Designing a minibinder against a probable xsa-invasion chaperone

A phenylalanine on a helix lies at the heart of this site on the probable xsa-invasion chaperone protein from Pseudomonadota. Methionines and other aromatic residues surround it, and charged and polar residues line one edge.

Target sequence: MSETEQKFDMEELNRLNRSIFAAIQKGATIKDLHGVTDAAMEGMYAYAYRFYQQGKLKEAESFFRFLFMYNFRCAEYPMGLAAVYQLKGEYQKAIEYYAIASSLAKDDLRPIFHSAQCYLCLGKRSLARQNFEVVLKCAGEQVLKDAAKACLNVMDKDLRHAETASLEQGD

Starting minibinder, 76 residues: MGEFVDFLKEFIGFLPGENAKKMMKLADRLGKSTDKDEQRELTYQIKKLAKTYDPNNPIVKPIMMILNIILKIVNS

This is the structural model for those sequences.
Amino acid sequence: MSETEQKFDMEELNRLNRSIFAAIQKGATIKDLHGVTDAAMEGMYAYAYRFYQQGKLKEAESFFRFLFMYNFRCAEYPMGLAAVYQLKGEYQKAIEYYAIASSLAKDDLRPIFHSAQCYLCLGKRSLARQNFEVVLKCAGEQVLKDAAKACLNVMDKDLRHAETASLEQGD
Amino acid sequence: MGEFVDFLKEFIGFLPGENAKKMMKLADRLGKSTDKDEQRELTYQIKKLAKTYDPNNPIVKPIMMILNIILKIVNS
Repeated sequence: MSETEQKFDMEELNRLNRSIFAAIQKGATIKDLHGVTDAAMEGMYAYAYRFYQQGKLKEAESFFRFLFMYNFRCAEYPMGLAAVYQLKGEYQKAIEYYAIASSLAKDDLRPIFHSAQCYLCLGKRSLARQNFEVVLKCAGEQVLKDAAKACLNVMDKDLRHAETASLEQGD
Repeated sequence: MGEFVDFLKEFIGFLPGENAKKMMKLADRLGKSTDKDEQRELTYQIKKLAKTYDPNNPIVKPIMMILNIILKIVNS
């Protein structure tokens, strides 16, 4: 498990690192270099979000990818991109972008909550539990804490149900 | 440069019609060009074709915003 997990993580980390290293190692955003106004960036973000709400996921993805490349310090852009990948069922990719959003906005635990949901879809129950527990303990918003607790309760019910079914079959 | 031309082609791909196909061919040549005068001419031709689209269409409007930004970057 450790070596296989490290090899998988190293491959995903290497791919993610190539995209992010280019942006982070420069230490400046393209927005700063070319003088695009904050109002223009907010307008493009609003369009990207609207495409996402409409289910136009190809358009939303393209907008969020461009916005993130243009200003890699804004957590809203990788957050939106991750949400698009989650709706597309690309859960590992979504988790990678939620991790970026979390590192850019440490006080926002929504990316951790959504990563937990993605881990559940990948069948990675232990990682999902860890993330929901972090949200339950650390989130500032009660609504998010309540959602994490509800997800943990559902996971616990499913475990008890599976254990009960397994014991009955073994008899 | 290559990343911006890839985005240029990606956003052109959301536009309908024959003019989008022409813009796509011009964008492909723009990405392969190393001559600044050619790049400037190709950019002008892409912008000219982009103006044939309805600027009030809710899908076209945001695409044109991004195209203009990308073309400014490519020619800077």

That central residue is target Phe66. In the starting design, binder Phe7 and Phe11 reach it from helix 1, and binder Ile66, Ile69 and Ile70 from helix 4. All structures and outcomes described here are computed predictions, and none has been measured in an experiment.

Each step makes one or more mutations in the binder and compares the result with the baseline, the best design up to that point.

1. What does Phe4→Trp + Phe11→Ile do to the starting design? Prediction: The modelled interaction gets much weaker. In the baseline, binder Phe4 rests on target Ile30 and Met69, and binder Phe11 on target Ser62, Phe63 and Phe66. The variant cannot be placed reliably on the target. Tryptophan may crowd its neighbours, or isoleucine may fail to fill the space of a ring.

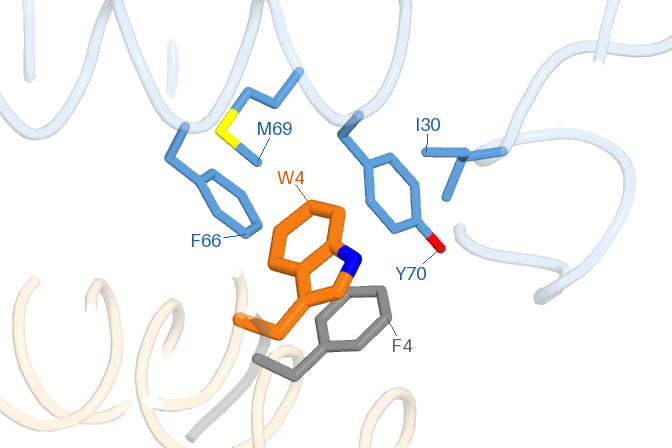
Phe4→Trp beside target Ile30, Phe66, Met69 and Tyr70, with the old side chain gray, the new one orange and target residues blue. Only one of the repeated predictions is pictured each time, with dashes for its possible hydrogen bonds; only those that persist from model to model count as bonds in the text.

2. How does Phe11→Tyr + Pro62→Asn + Ile73→Leu fare? Prediction: Computed affinity is far lower, and no dependable binding arrangement emerges. Binder Pro62 normally meets target Tyr47, Phe51 and Phe63, while binder Ile73 meets target His34 and Tyr70. The new hydroxyl at position 11 and amide at 62 could both be costly to bury among aromatic rings.

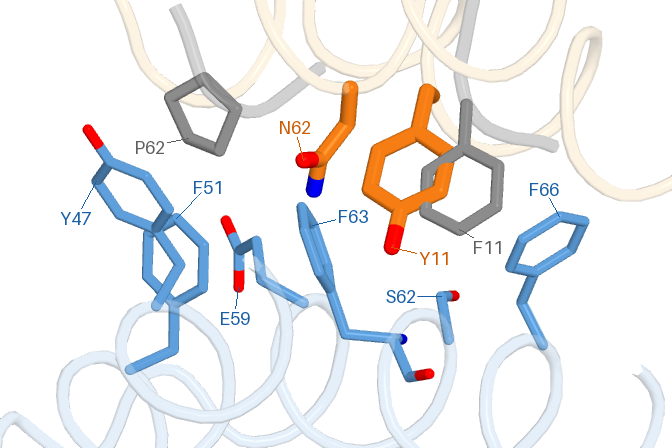
Phe11→Tyr + Pro62→Asn overlaid on the baseline pose, near target Tyr47, Phe51, Phe63 and Phe66.

3. What follows from Phe4→Leu + Phe7→Asn + Ile66→Thr? Prediction: The set is predicted to destabilize the complex severely, leaving its geometry uncertain. Baseline Phe7 lies against target Arg65, Phe66 and Met69, and binder Ile66 against target Met44, Phe63 and Phe66. Smaller, polar replacements probably take nonpolar cover away from the central ring.

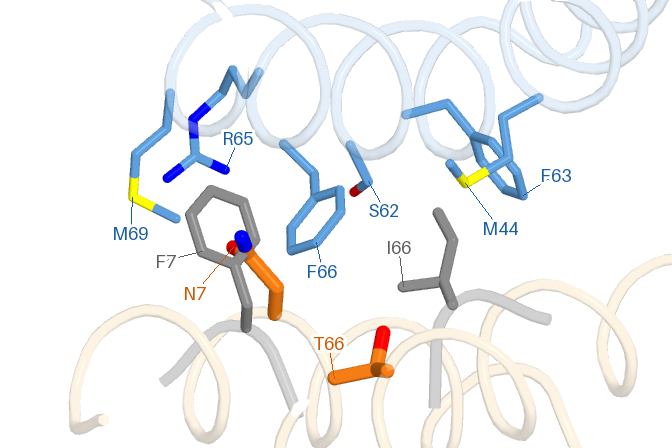
Phe7→Asn + Ile66→Thr overlaid on the baseline pose, near target Met44, Phe63, Arg65, Phe66 and Met69.

4. What is the effect of Phe11→Met + Phe14→Gly + Ile73→Ala? Prediction: This variant is predicted to bind far more weakly and has no trustworthy placement. Binder Phe14 ordinarily covers target Lys58, Glu59 and Ser62. Glycine removes that side chain and tends to loosen helices, while the other mutations give up a ring and shorten a contact residue. Any of these losses could contribute.

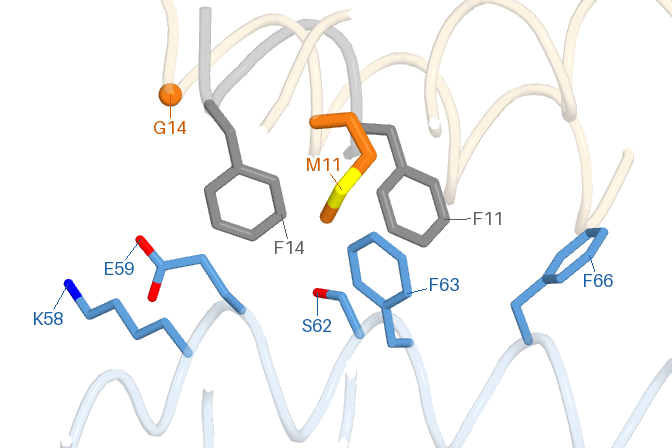
Phe11→Met + Phe14→Gly overlaid on the baseline pose, near target Lys58, Glu59, Ser62, Phe63 and Phe66.

5. How does the design respond to Phe4→Trp + Phe11→His + Lys72→Leu? Prediction: The combination is expected to impair binding greatly. Binder Lys72 only grazes target His34 in the baseline, and the new contacts cannot be assigned. Histidine keeps a ring at position 11, but a smaller, more polar one that may suit target Phe63 and Phe66 poorly.

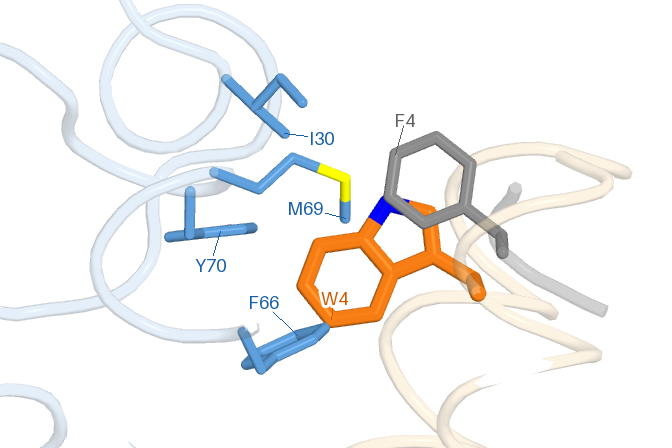
Phe4→Trp overlaid on the baseline pose, near target Ile30, Phe66, Met69 and Tyr70.

6. What happens with Pro62→Tyr + Ile69→Lys? Prediction: The modelled interaction becomes far weaker, with no well-defined complex. Binder Ile69 sits among target Val36, Met44, Phe66 and Tyr70, none of which can offset a lysine's charge. Tyrosine also needs much more room than proline, so either mutation could be responsible.

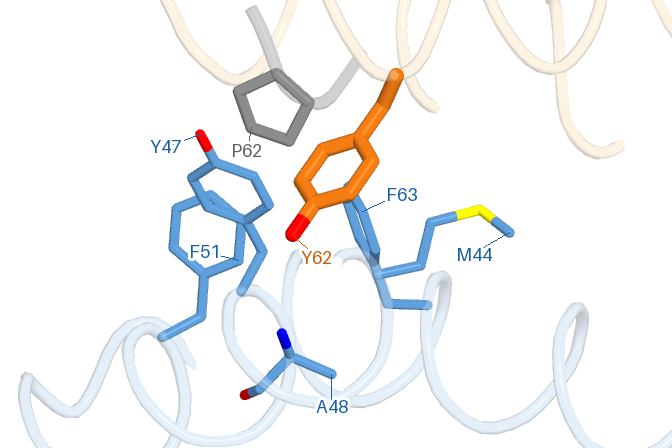
Pro62→Tyr overlaid on the baseline pose, near target Met44, Tyr47, Phe51 and Phe63.

7. Where does Phe4→Ile + Phe7→Glu + Glu10→Asp lead? Prediction: Modelled affinity is much lower, and the binder's position is unresolved. Baseline Glu10 hydrogen-bonds to target Ser62 and forms a salt bridge with target Arg65. Aspartate keeps the charge but may lack the reach. Glutamate at position 7, although near that arginine, would also bring a charge against target Phe66 and Met69.

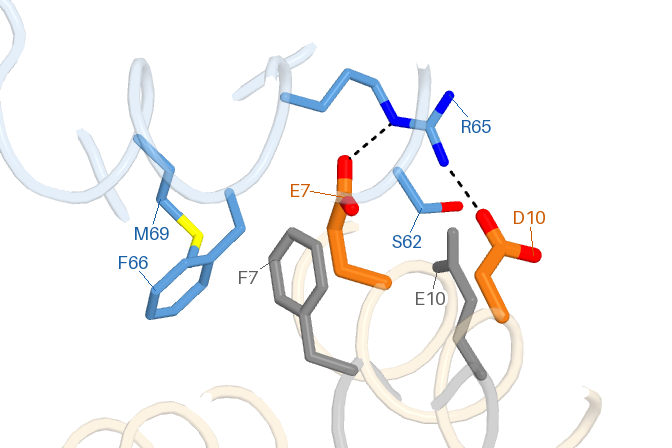
Phe7→Glu + Glu10→Asp with target Ser62, Arg65, Phe66 and Met69.

8. What does Pro62→Tyr do alone? Prediction: It is predicted to destabilize the complex greatly. The proline fits against target Tyr47, Phe51 and Phe63, whereas the tyrosine variant yields no credible fit. Aromatic neighbours do not guarantee room for another ring, and this one may be too bulky or rigid. The result also means that step 6 cannot be blamed specifically on the lysine.

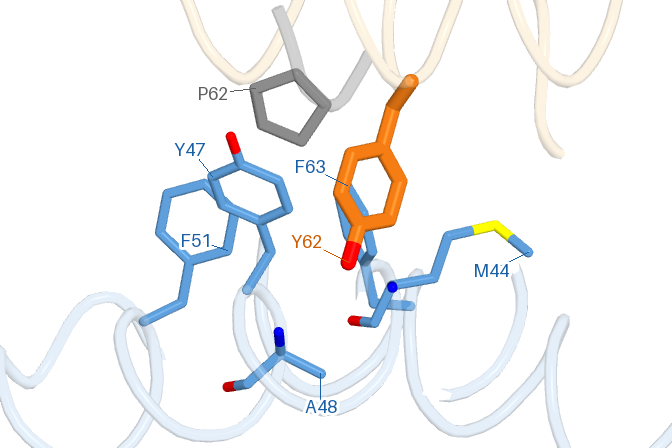
Pro62→Tyr overlaid on the baseline pose, with target Met44, Tyr47, Ala48, Phe51 and Phe63.

9. How does Asn19→Asp + Thr43→Ile compare with the baseline? Prediction: The variant is predicted to bind more tightly, and both mutations are carried forward. These positions, in binder helices 2 and 3, make no consistent target contact before or after, yet the binder shifts. Binder Pro58 now meets target Tyr47 and Phe51 in place of binder Pro62, binder Ile59 also reaches target Phe51, and binder Ile66 leaves target Met44. An effect on the binder's own fold is plausible, but the contacts do not reveal the cause.

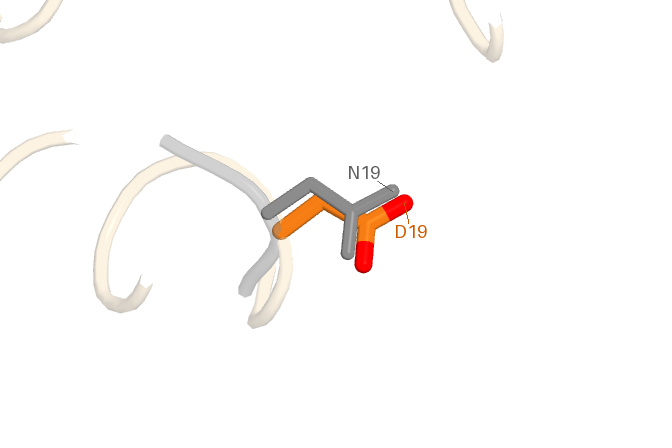
Asn19→Asp with the old binder overlaid on the new pose and no target residue near enough to draw.

10. What comes of Met24→Gln + Gln45→Glu + Val60→Thr? Prediction: Computed affinity is higher, and all three mutations join the baseline. They lie in binder helices 2, 3 and 4, where neither the old nor the new residues keep in touch with the target. Each replacement is more polar, but interface contacts do not explain the gain.

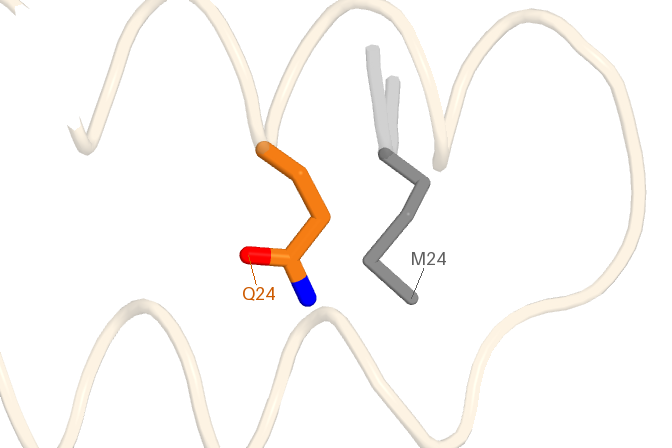
Met24→Gln, with no target residue close enough to show.

11. How does Phe14→Met + Pro62→Asp affect binding? Prediction: The pair is predicted to impair it severely, and the variant has no reliable orientation. In the current baseline, binder Pro62 touches target Met44 and Phe63, an unpromising setting for a carboxylate. Methionine at position 14 may also cover target Lys58, Glu59 and Ser62 less well than a flat ring.

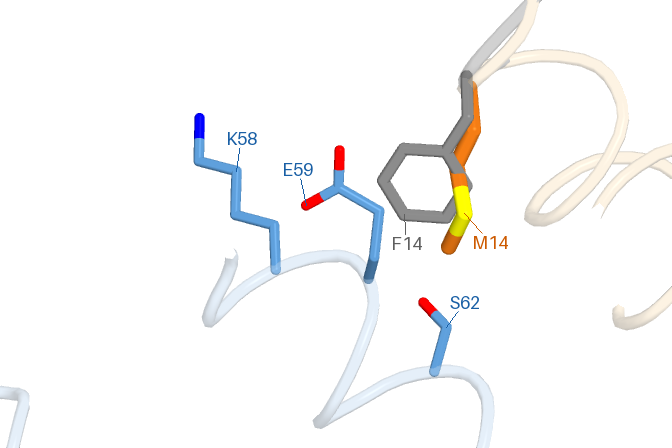
Phe14→Met overlaid on the baseline pose, near target Lys58, Glu59 and Ser62.

12. What results from Glu3→Gly + Phe4→Tyr + Glu10→Arg? Prediction: The modelled interaction gets much weaker, and the new contacts are uncertain. Beforehand, binder Glu3 just brushes target Met69, and binder Phe4 rests on target Phe66 and Met69. Arginine at position 10 would put a like charge where target Arg65 had its salt-bridge partner. That is a likely cause, although glycine could also fray helix 1.

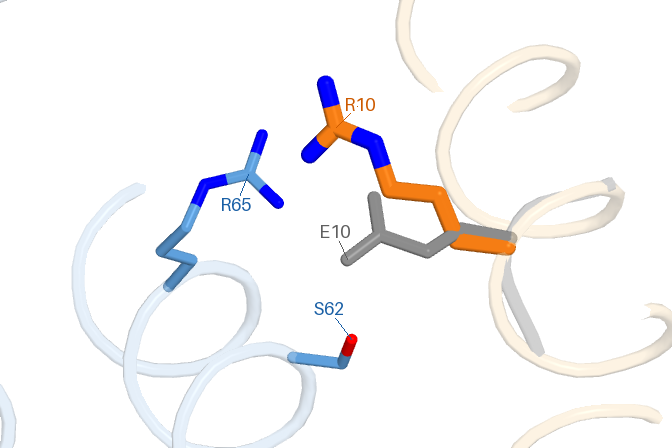
Glu10→Arg overlaid on the baseline pose, near target Ser62 and Arg65.

13. What does Ile59→Gln + Pro62→Asp bring? Prediction: Expected affinity is far lower, with no convincing bound arrangement. Binder Ile59 lies on target Phe51 and Phe63 in the baseline, close to binder Pro62. Both replacements would offer polar groups to a nonpolar surface. The aspartate is shared with step 11, which makes it a suspect, though neither step isolates it.

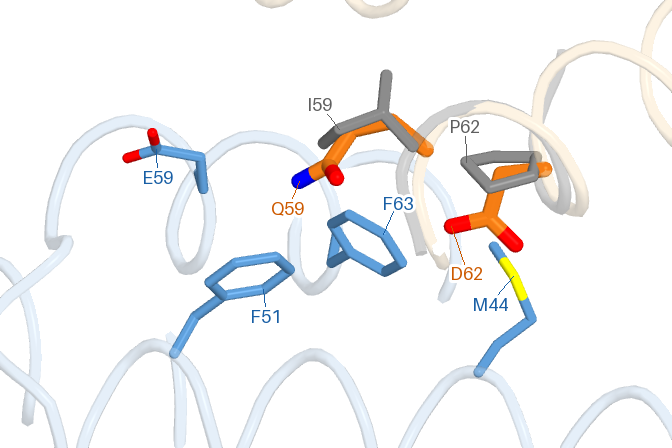
Ile59→Gln + Pro62→Asp overlaid on the baseline pose, near target Met44, Phe51, Glu59 and Phe63.

14. How does the single mutation Phe14→Trp fare? Prediction: The design is predicted to bind much more weakly. Phenylalanine fits along target Lys58, Glu59 and Ser62, but with tryptophan the binder cannot be positioned with confidence. Both residues are aromatic, so size and shape seem to matter even at this polar edge.

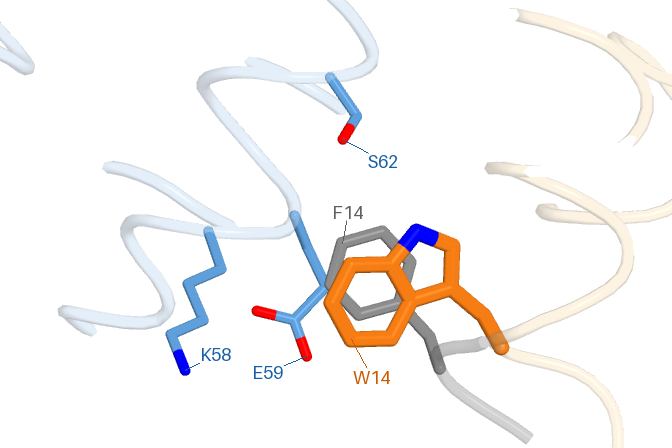
Phe14→Trp with target Lys58, Glu59 and Ser62.

15. What does Phe11→Lys do by itself? Prediction: It is expected to destabilize the complex sharply, and no clear binding mode remains. The original ring nestles against target Ser62, Phe63 and Phe66. Lysine would lose that aromatic packing and probably bury a charge. Earlier mutations here came with others, so this step shows that the position matters in its own right.

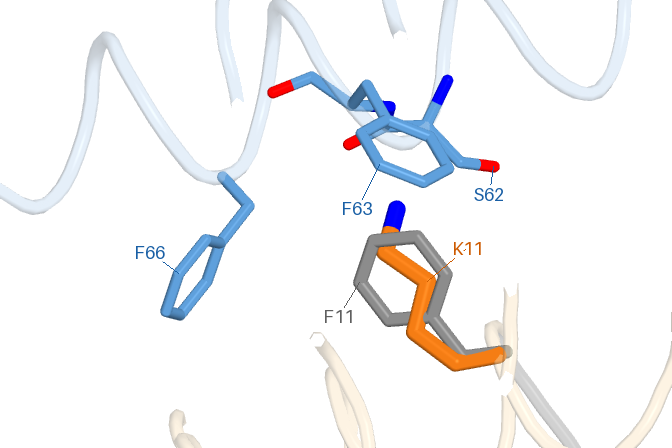
Phe11→Lys overlaid on the baseline pose, near target Ser62, Phe63 and Phe66.

16. What is the effect of Pro62→Met alone? Prediction: The modelled interaction gets stronger, and Met62 enters the baseline. It keeps the proline's contacts with target Met44 and Phe63 and also reaches target Phe66. Elsewhere, binder Phe4 gains contact with target Tyr70, and binder Lys61 forms a hydrogen bond to target Tyr47. A flexible, nonpolar chain seems to suit this space better than polar residues or a bulky ring, although asparagine and tyrosine were tried before the binder shifted.

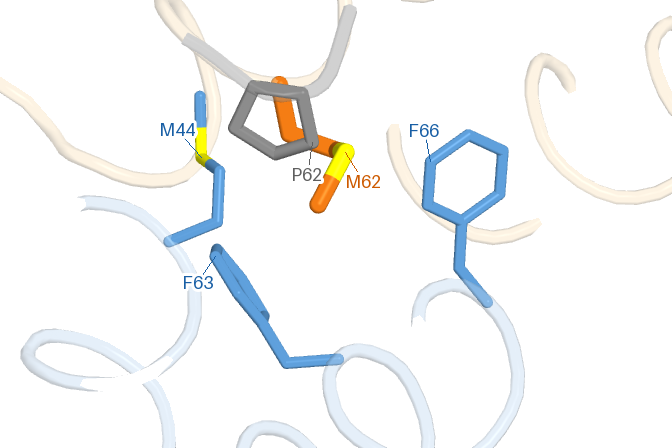
Pro62→Met with target Met44, Phe63 and Phe66.

17. How does the design respond to Phe7→Leu + Lys61→Arg? Prediction: Modelled affinity is much lower. Binder Leu7 still touches target Phe66 and Met69 but loses target Arg65, while binder Arg61 preserves the hydrogen bond and packing with target Tyr47. New contacts from binder Glu3 to target Met69 and binder Ile69 to target Phe66 do not compensate. The lost ring is the likelier cause, since aromatic faces pair well with arginine, but the mutations are not tested separately.

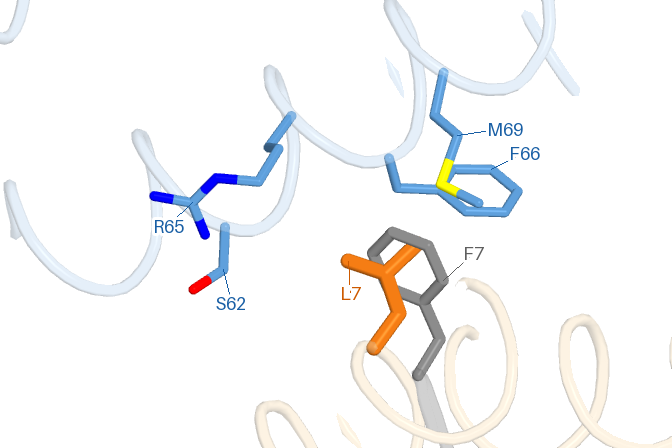
Phe7→Leu with target Ser62, Arg65, Phe66 and Met69.

18. What happens with Phe4→His + Glu45→Gln + Met65→Leu? Prediction: Computed affinity is about the same, so the baseline is retained. Binder His4 loses target Ile30, Phe66 and Met69, but stays against target Tyr70 and adds a hydrogen bond to it. Binder Leu65 keeps target Val36 and Met44 while losing target Phe66, and position 45 still makes no lasting contact. The hydrogen bond may offset the lost packing, or that packing may contribute little.

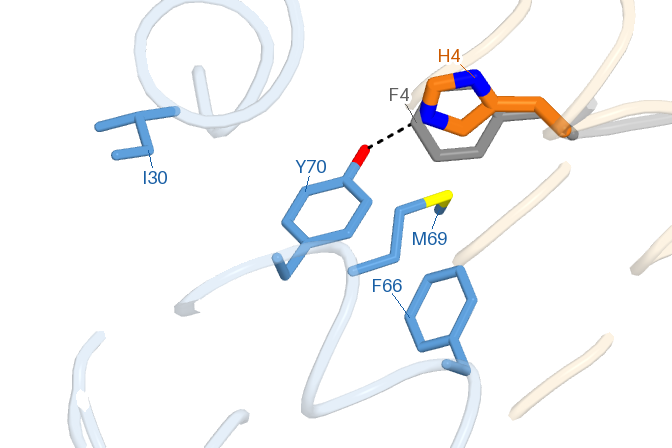
Phe4→His with target Ile30, Phe66, Met69 and Tyr70.

The best design overall comes from step 16 and carries Asn19→Asp + Met24→Gln + Thr43→Ile + Gln45→Glu + Val60→Thr + Pro62→Met. It is predicted to bind far more tightly than the starting design, and its interface is modelled with confidence.

Final sequence: MGEFVDFLKEFIGFLPGEDAKKMQKLADRLGKSTDKDEQRELIYEIKKLAKTYDPNNPITKMIMMILNIILKIVNS

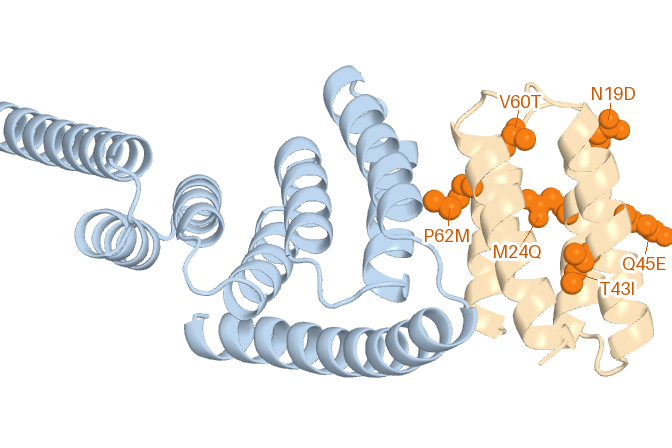
The whole final complex, with the target pale blue, the binder pale orange and side chains that differ from the start as orange spheres.

The predictions favor a binder that covers target Phe63, Phe66 and their neighbours with closely fitting nonpolar side chains from two helices. On binder helix 1, they favor phenylalanine at positions 7, 11 and 14, with single mutations supporting the latter two. Glutamate at position 10 supplies a polar partner for target Ser62 and Arg65. Position 4 appears less strict, accepting histidine in one combination.

On binder helix 4, the predictions favor flexible, nonpolar methionine at position 62. Binder Pro58, Ile59, Met65, Ile66, Ile69 and Ile73 complete the nonpolar face, and binder Lys61 hydrogen-bonds to target Tyr47, though none of these is tested alone. Positions outside the interface also deserve attention, since two sets of mutations there raise predicted affinity.

The clearest things to avoid are lysine at binder position 11, tryptophan at 14 and, at least in the starting pose, tyrosine at 62. With less certainty, the combined mutations argue against removing the ring at 7, shortening or reversing the charged side chain at 10, and placing polar groups against the nonpolar centre of the site.